The binder covers a largely nonpolar surface on a plasmid stabilization protein from Verrucomicrobiaceae, formed by the strand near the N-terminus, the helices beside it, a hairpin and the C-terminal tail. The binder is a nanobody, and both chains are numbered sequentially, without an antibody numbering scheme. No affinity measurements support what follows: the structures and outcomes are all predictions.

Target sequence: MLPAVFHQEAIQELEEAVVWYAERSPRVAARFQEAIEAGVRSAQEHPERHAFLRQTGKRAVRLDRYPYLIVYEQHPGHIWINAIAHEKRHPDYWLGREL

Starting nanobody: QVQLQESGGGLVQAGGSLRLSCAASGSSISNSLVGWYRQAPGKEREQVAGIDSGGSAAYADSVKGRFTISRDNDTVYLQMNSLKPEDTAVYYCAAFVQLRGTTWWDAAYWGQGTQVTVSS

Predicted complex (target, then binder):
């Protein structure tokens, strides 16, 4: 299983989303966090399984019950998590993220 | 706080060898993930090699068989053999650590870079 390395802004996006759900329901926020952890684990175990986002060179895990993407790319020895992105946001804001 | 310093870069003829070093100070990086990255003019930075705390190494296809990453305590090395003009770039080391827990690698420390130039 490859290590997951996060862009600083991806961590911030995750924390913001968790806060947003927790203000509505702590139980939903916990389930959202579990869904993110499971999605990241899927990318760690099977990094080539998930589809590319068109013209970005990056892959995404789509969450089943939440409108979020885990945007990542594979590097030697790890995966790089670029964004925890809402599905309706245009990818321009995270395309330039680098290690 | 971790500070990383690369050394060992320079000018070399095609087919030659160089050994890069990445020395850590401040805090230990023995439990970190460490990678060597390079960036050529007009190109995106790319990872060429990585090594975990247990010494397991991985390589980009473009350097596999020519480059070897290794570690000894708080120093990480990149042995570069059979160098090509296409390997010309600034080489960086990076260490990734877990600051928020033990699951994800959520902080990065970078060196200043060392120039490698391979002439025809």
């Amino acid at each position: 299983m490859l290590p997951a390395v996060f862009h600083q802004e991806a961590i911030q996006e995750l924390e913001e989303a968790v806060v947003w759900y927790a203000e509505r329901s702590p139980r939903v926020a916990a389930r959202f966090q579990e869904a993110i952890e499971a999605g990241v684990r899927s990318a760690q175990e099977h990094p080539e399984r998930h589809a590319f986002l068109r013209q970005t060179g990056k892959r995404a895990v789509r969450l089943d019950r939440y409108p979020y993407l885990i945007v990542y790319e594979q590097h030697p020895g790890h995966i790089w998590i670029n964004a925890i992105a809402h599905e309706k946001r245009h990818p321009d804001y995270w395309l330039g993220r680098e290690l | 706080q971790v500070q990383l310093q690369e050394s060992g870069g320079g000018l070399v003829q095609a087919g030659g060898s160089l050994r890069l070093s990445c020395a850590a100070s401040g805090s230990s990086i023995s439990n970190s993930l460490v990678g060597w990255y390079r960036q050529a003019p007009g190109k995106e930075r790319e990872q060429v090699a990585g090594i975990d705390s247990g010494g397991s190494a991985a390589y980009a296809d473009s350097v596999k068989g020519r480059f070897t990453i290794s570690r000894d305590n708080d120093t990480v090395y990149l042995q570069m053999n059979s160098l090509k003009p296409e390997d010309t770039a600034v080489y960086y080391c990076a260490a990734f650590v877990q600051l928020r827990g033990t699951t994800w690698w959520d902080a990065a420390y970078w060196g200043q870079g060392t120039q490698v130039t391979v002439s025809s």

At the start, the binder's CDR3 lies along the target's first strand, while its framework reaches the hairpin and tail. Each trial makes a substitution in the binder and is compared with the reference, the best design so far.

What does Trp104Tyr do in CDR3?

Result: Predicted binding is greatly reduced, and the starting design remains the reference. The tryptophan rests against target Phe6, Leu14, Glu37 and Val40, whereas the tyrosine variant cannot be placed reliably. A smaller, more polar ring may fill this pocket poorly.

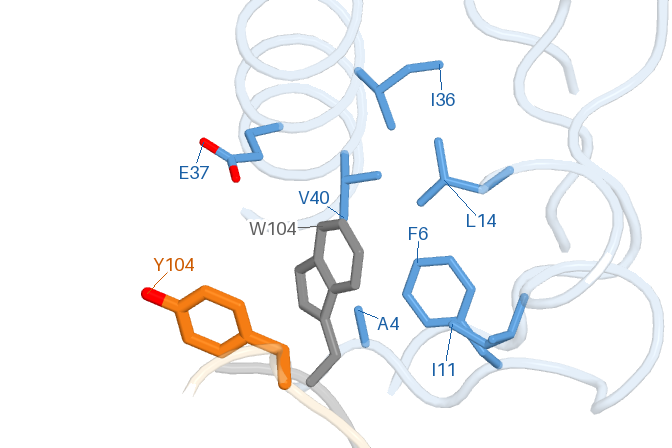
Trp104Tyr laid onto the earlier pose near target Phe6, Leu14, Glu37 and Val40, with the old side chain gray, the new one orange and target residues blue. Dashes in these pictures mark polar contacts in a single prediction; the text follows the consensus of the predictions, so the two can differ.

How does Leu99Ile, also in CDR3, fare?

Result: The predicted effect is positive, and this becomes the reference. The binder's leucine has no lasting contact with the target, but isoleucine meets target Phe6 and Ile11. The two are equal in size, so branching closer to the backbone probably gives the better fit.

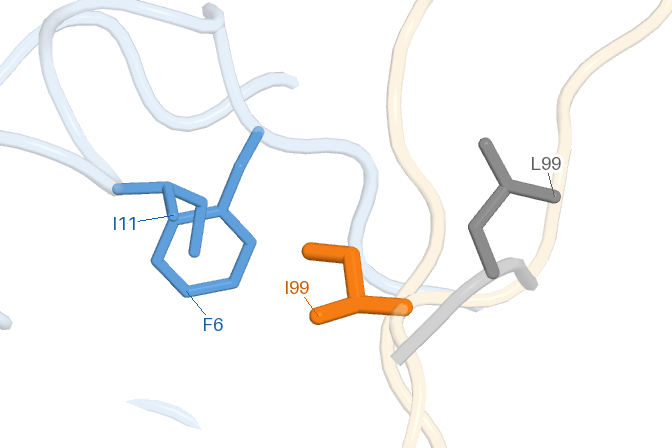
Leu99Ile with target Phe6 and Ile11.

What happens with Ile99Phe at the same position?

Result: The variant is expected to be a much weaker binder, so isoleucine stays. Its packing against target Phe6 and Ile11 gives way to an uncertain binding arrangement. Since all three side chains tried here are hydrophobic, shape seems to decide, and the ring may be too bulky.

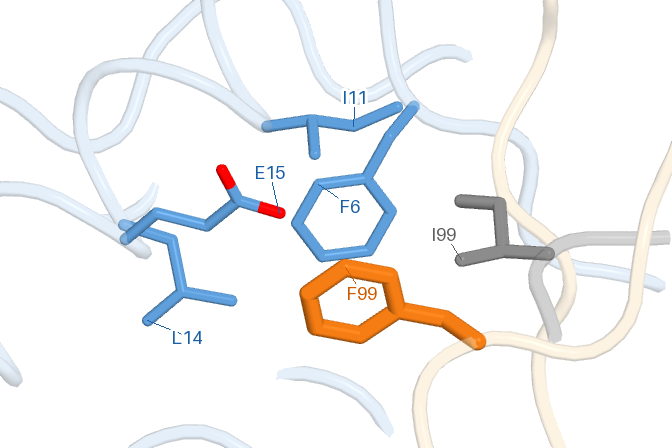
Ile99Phe with target Phe6, Ile11, Leu14 and Glu15.

What is the effect of Leu33Lys in CDR1?

Result: Predicted binding is sharply reduced, and leucine is retained. Leucine lies against target Pro3, while the lysine variant has no dependable docking position. A long, charged side chain is probably a poor partner for proline's nonpolar ring.

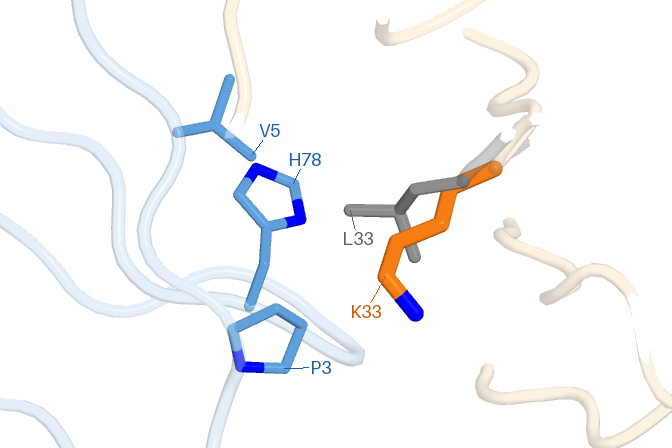
Leu33Lys with target Pro3, Val5 and His78.

How does Ala107Leu in CDR3 compare?

Result: Predicted binding is improved, and the substitution is carried forward. Alanine only grazes target Val5, Phe6, Gln8 and Leu99; leucine reaches far enough to pack against that Leu99, plausibly burying more nonpolar surface. Elsewhere, binder Gln47 loses its hydrogen bond to target His78, and binder Glu44 comes against the like-charged target Glu98, so the gain comes despite two apparent costs.

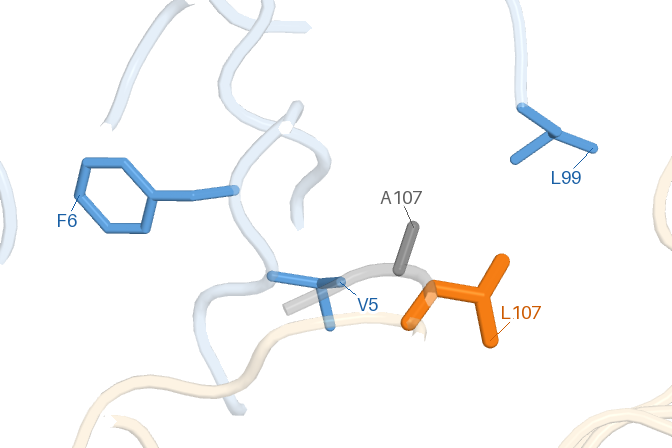
Ala107Leu with target Val5, Phe6 and Leu99.

What does Leu33Phe do in CDR1?

Result: The predicted effect is strongly negative, and the reference stands. Where leucine touches target Pro3, phenylalanine leaves the complex without a trustworthy model. Taken with lysine, this suggests that the position needs a compact shape as well as nonpolar character.

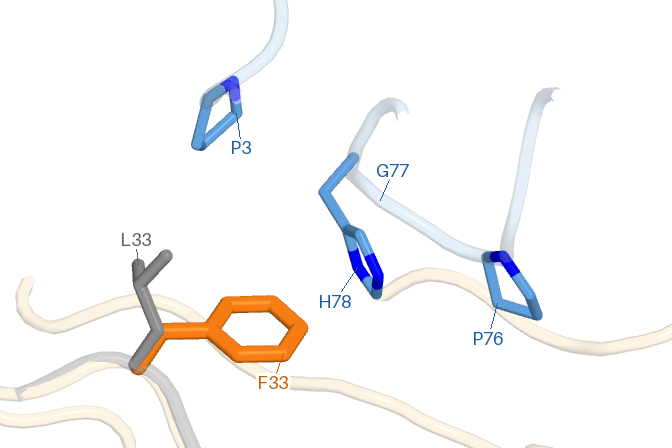
Leu33Phe laid onto the earlier pose, with target Pro3, Pro76, Gly77 and His78.

How does Trp104Tyr fare in the current reference?

Result: This variant is expected to be a weaker binder and is set aside. Tyrosine can now be modelled, keeping target Phe6 and Val40 and adding Ala4, but losing Leu14 and Glu37. Its single ring apparently cannot span the pocket as tryptophan does.

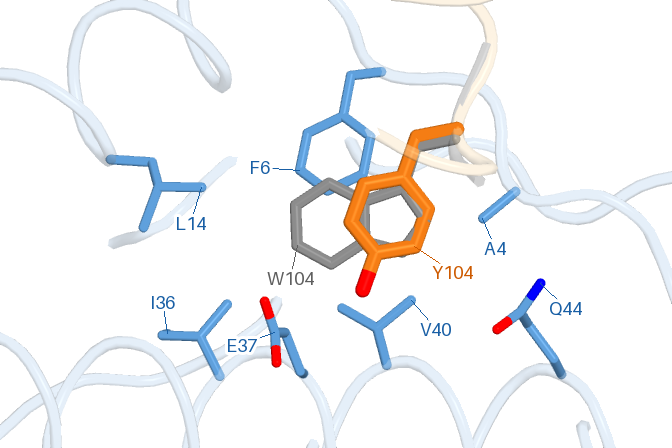
Trp104Tyr with target Ala4, Phe6, Leu14, Glu37 and Val40.

What follows from Asp106Arg in CDR3?

Result: Predicted binding is improved, giving a new reference. Both side chains lie against target Ile11, so the local contacts do not explain the gain. Binder Glu44 stops pressing on target Glu98, though their charges remain close. A positive charge may suit the glutamate-rich helix that carries Ile11, but no salt bridge appears.

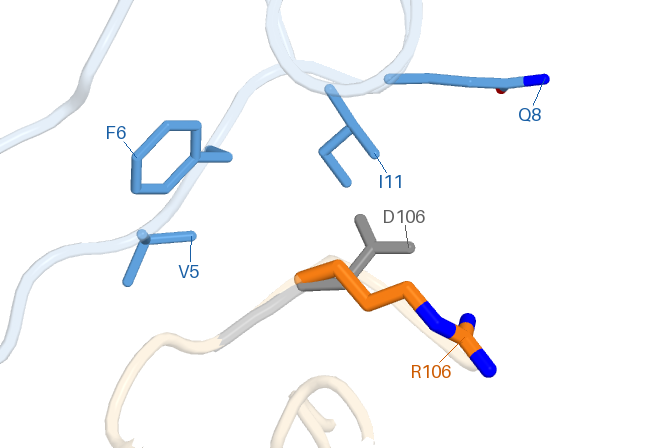
Asp106Arg with target Val5, Phe6, Gln8 and Ile11.

What happens with Trp104Lys?

Result: Predicted binding is heavily reduced, so tryptophan stays. Lysine leaves the pocket and merely brushes target Pro3, Ala4 and Gln44. The binder shifts: its Trp105 moves onto target Phe6, Leu14 and Glu37, and its Gln47 loses both packing and a hydrogen bond at target Pro76. The pocket seems to favor a large aromatic group even at the cost of other contacts.

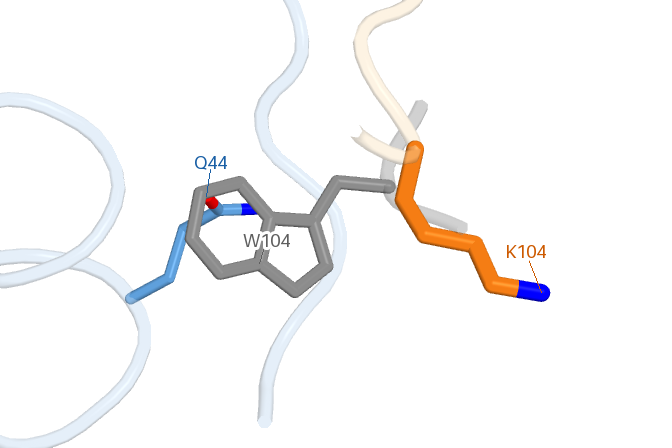
Trp104Lys with target Gln44, the old binder laid onto the new pose.

How does Trp104Met compare?

Result: The predicted effect is negative, and the reference is kept. Methionine holds on to target Phe6 but gives up Leu14, Glu37 and Val40. Although hydrophobic, it probably lacks the breadth to fill the space.

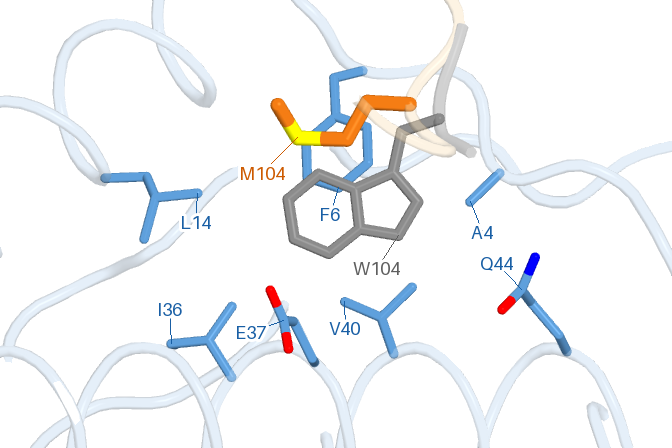
Trp104Met with target Phe6, Leu14, Glu37 and Val40.

What does Trp105Phe do at the next CDR3 position?

Result: Predicted binding is essentially unchanged, and the substitution is not adopted. Side-chain packing moves from target Ala4 and Val5 to Pro3 and Val5, while the backbone hydrogen bonds to target Ala4 and Phe6 persist. That pairing uses no side-chain atoms, which may be why either ring serves.

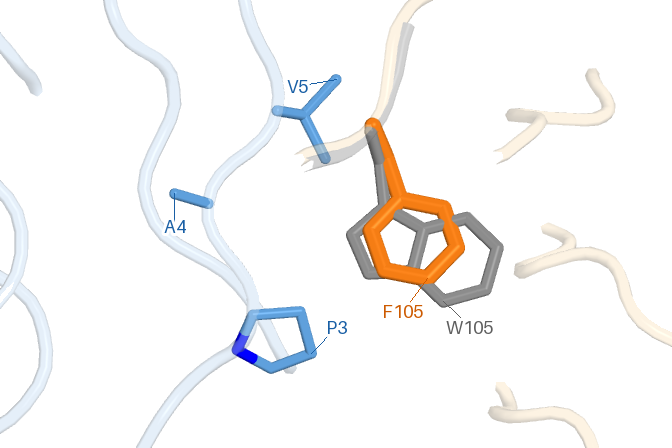
Trp105Phe with target Pro3, Ala4 and Val5.

What is the effect of Tyr59Phe in CDR2?

Result: The predicted effect is neutral, so tyrosine remains. Either ring only skims target Pro76, suggesting that the hydroxyl adds little. Binder Leu107 regains a contact with target Leu99 that had lapsed, with no evident benefit.

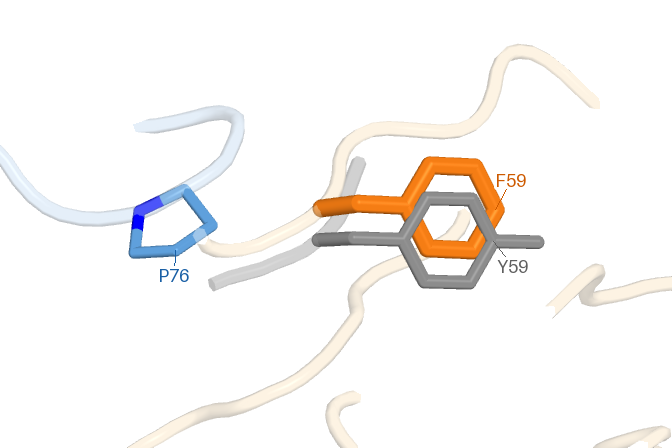
Tyr59Phe with target Pro76.

How does Phe96Tyr, at the base of CDR3, fare?

Result: The variant is expected to be a stronger binder and becomes the reference. The ring keeps target Val5 and trades target Leu99 for His78. Binder Arg45 now meets target Leu99 and binder Leu107 meets target Trp80, while binder Trp105 loses its packing on target Ala4. The hydroxyl may suit the polar histidine, though no hydrogen bond is seen, and the surrounding repacking could contribute.

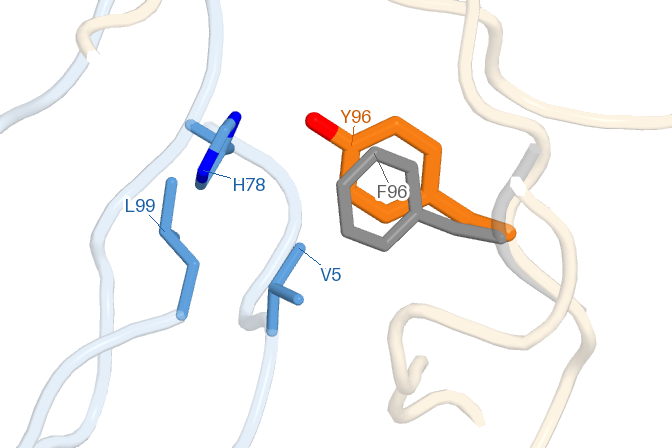
Phe96Tyr with target Val5, His78 and Leu99.

What follows from Ala58Arg in CDR2?

Result: The predicted effect is strongly negative, and alanine is retained. Alanine sits against target Pro76, whereas arginine lies on Gly77. Binder Gln47 recovers its hydrogen bond to target His78, but binder Leu107 parts from target Trp80. A long, charged side chain probably crowds the hairpin turn.

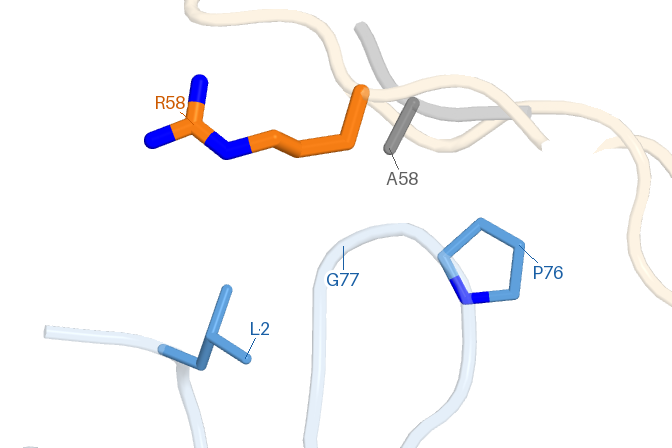
Ala58Arg with target Leu2, Pro76 and Gly77.

What does Tyr59Phe do in the current reference?

Result: Predicted binding is again about unchanged, and the reference holds. Both rings make only glancing contact with target Pro76, as expected of a position on the rim of the interface.

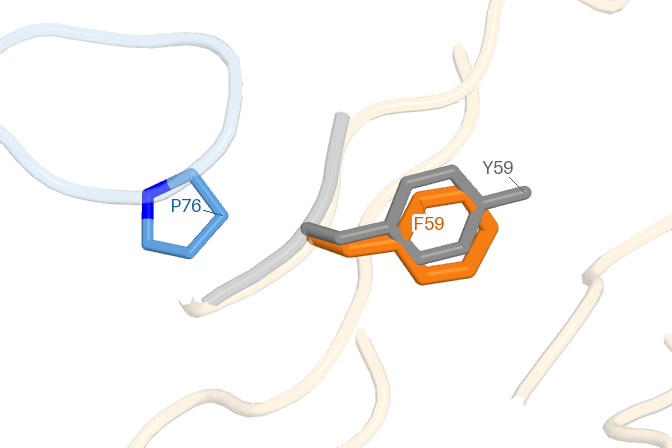
Tyr59Phe beside target Pro76.

What happens with Arg106Trp in CDR3?

Result: The variant is expected to be a weaker binder, so arginine stays. Tryptophan gives up target Ile11 for faint contact with Val5, Phe6 and Gln8, and binder Leu107 loses target Trp80. Aspartate and arginine both reach Ile11, so the rigid ring may fit poorly, and the positive charge is also gone.

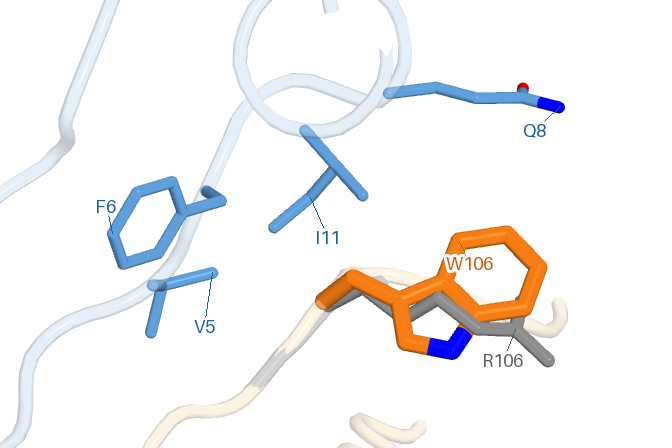
Arg106Trp with target Val5, Phe6, Gln8 and Ile11.

How does Trp104Asn compare?

Result: Predicted binding is reduced, and tryptophan is kept. Of target Phe6, Leu14, Glu37 and Val40, asparagine touches only Phe6. Like the other replacements here, it appears to leave the pocket underfilled.

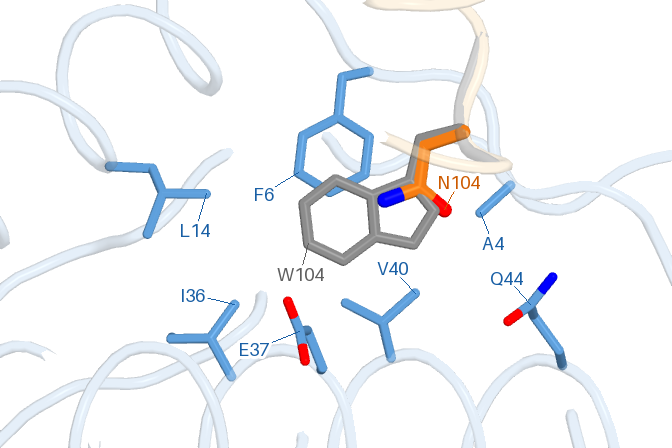
Trp104Asn with target Phe6, Leu14, Glu37 and Val40.

The best design overall carries Phe96Tyr+Leu99Ile+Asp106Arg+Ala107Leu. It is expected to be a much stronger binder than the starting nanobody, and its interface is modelled with confidence.

Final sequence: QVQLQESGGGLVQAGGSLRLSCAASGSSISNSLVGWYRQAPGKEREQVAGIDSGGSAAYADSVKGRFTISRDNDTVYLQMNSLKPEDTAVYYCAAYVQIRGTTWWRLAYWGQGTQVTVSS

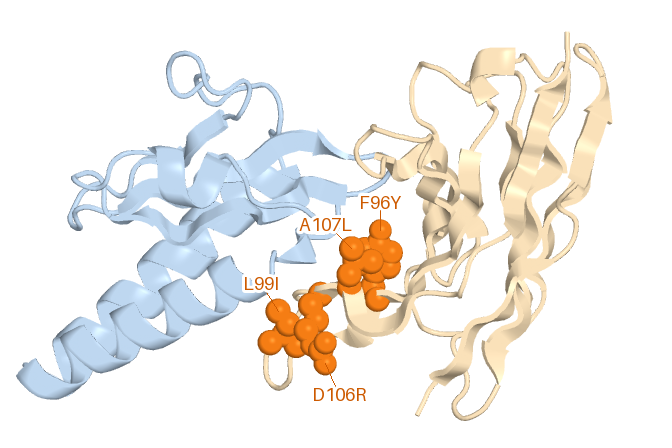
The whole final complex, with the target pale blue, the binder pale orange and the side chains that differ from the start as orange spheres.

What does this target want from a binder?

The predictions favor a CDR3 that pairs its backbone with target Ala4 and Phe6 and sets tryptophan at binder position 104 into the pocket of target Phe6, Leu14, Glu37 and Val40. Binder position 105 accepts tryptophan or phenylalanine. Around this anchor, the preferred binder residues are Ile99 against target Phe6 and Ile11, Arg106 against target Ile11, Leu107 against target Trp80, and Tyr96 against target Val5 and His78.

At the edges, compact nonpolar side chains are favored: binder Leu33 on target Pro3 and binder Ala58 on target Pro76. Binder position 59 takes tyrosine or phenylalanine. Framework contacts, untested by substitution, complete the interface, with binder Gln47 hydrogen-bonding to the backbone of target Pro76 and binder Tyr37, Arg45 and Trp110 gathering around target Leu99.

In the binder, the predictions argue against shrinking the anchor at 104, placing bulky rings at 33, 99 or 106, and putting long, charged side chains at 33 or 58.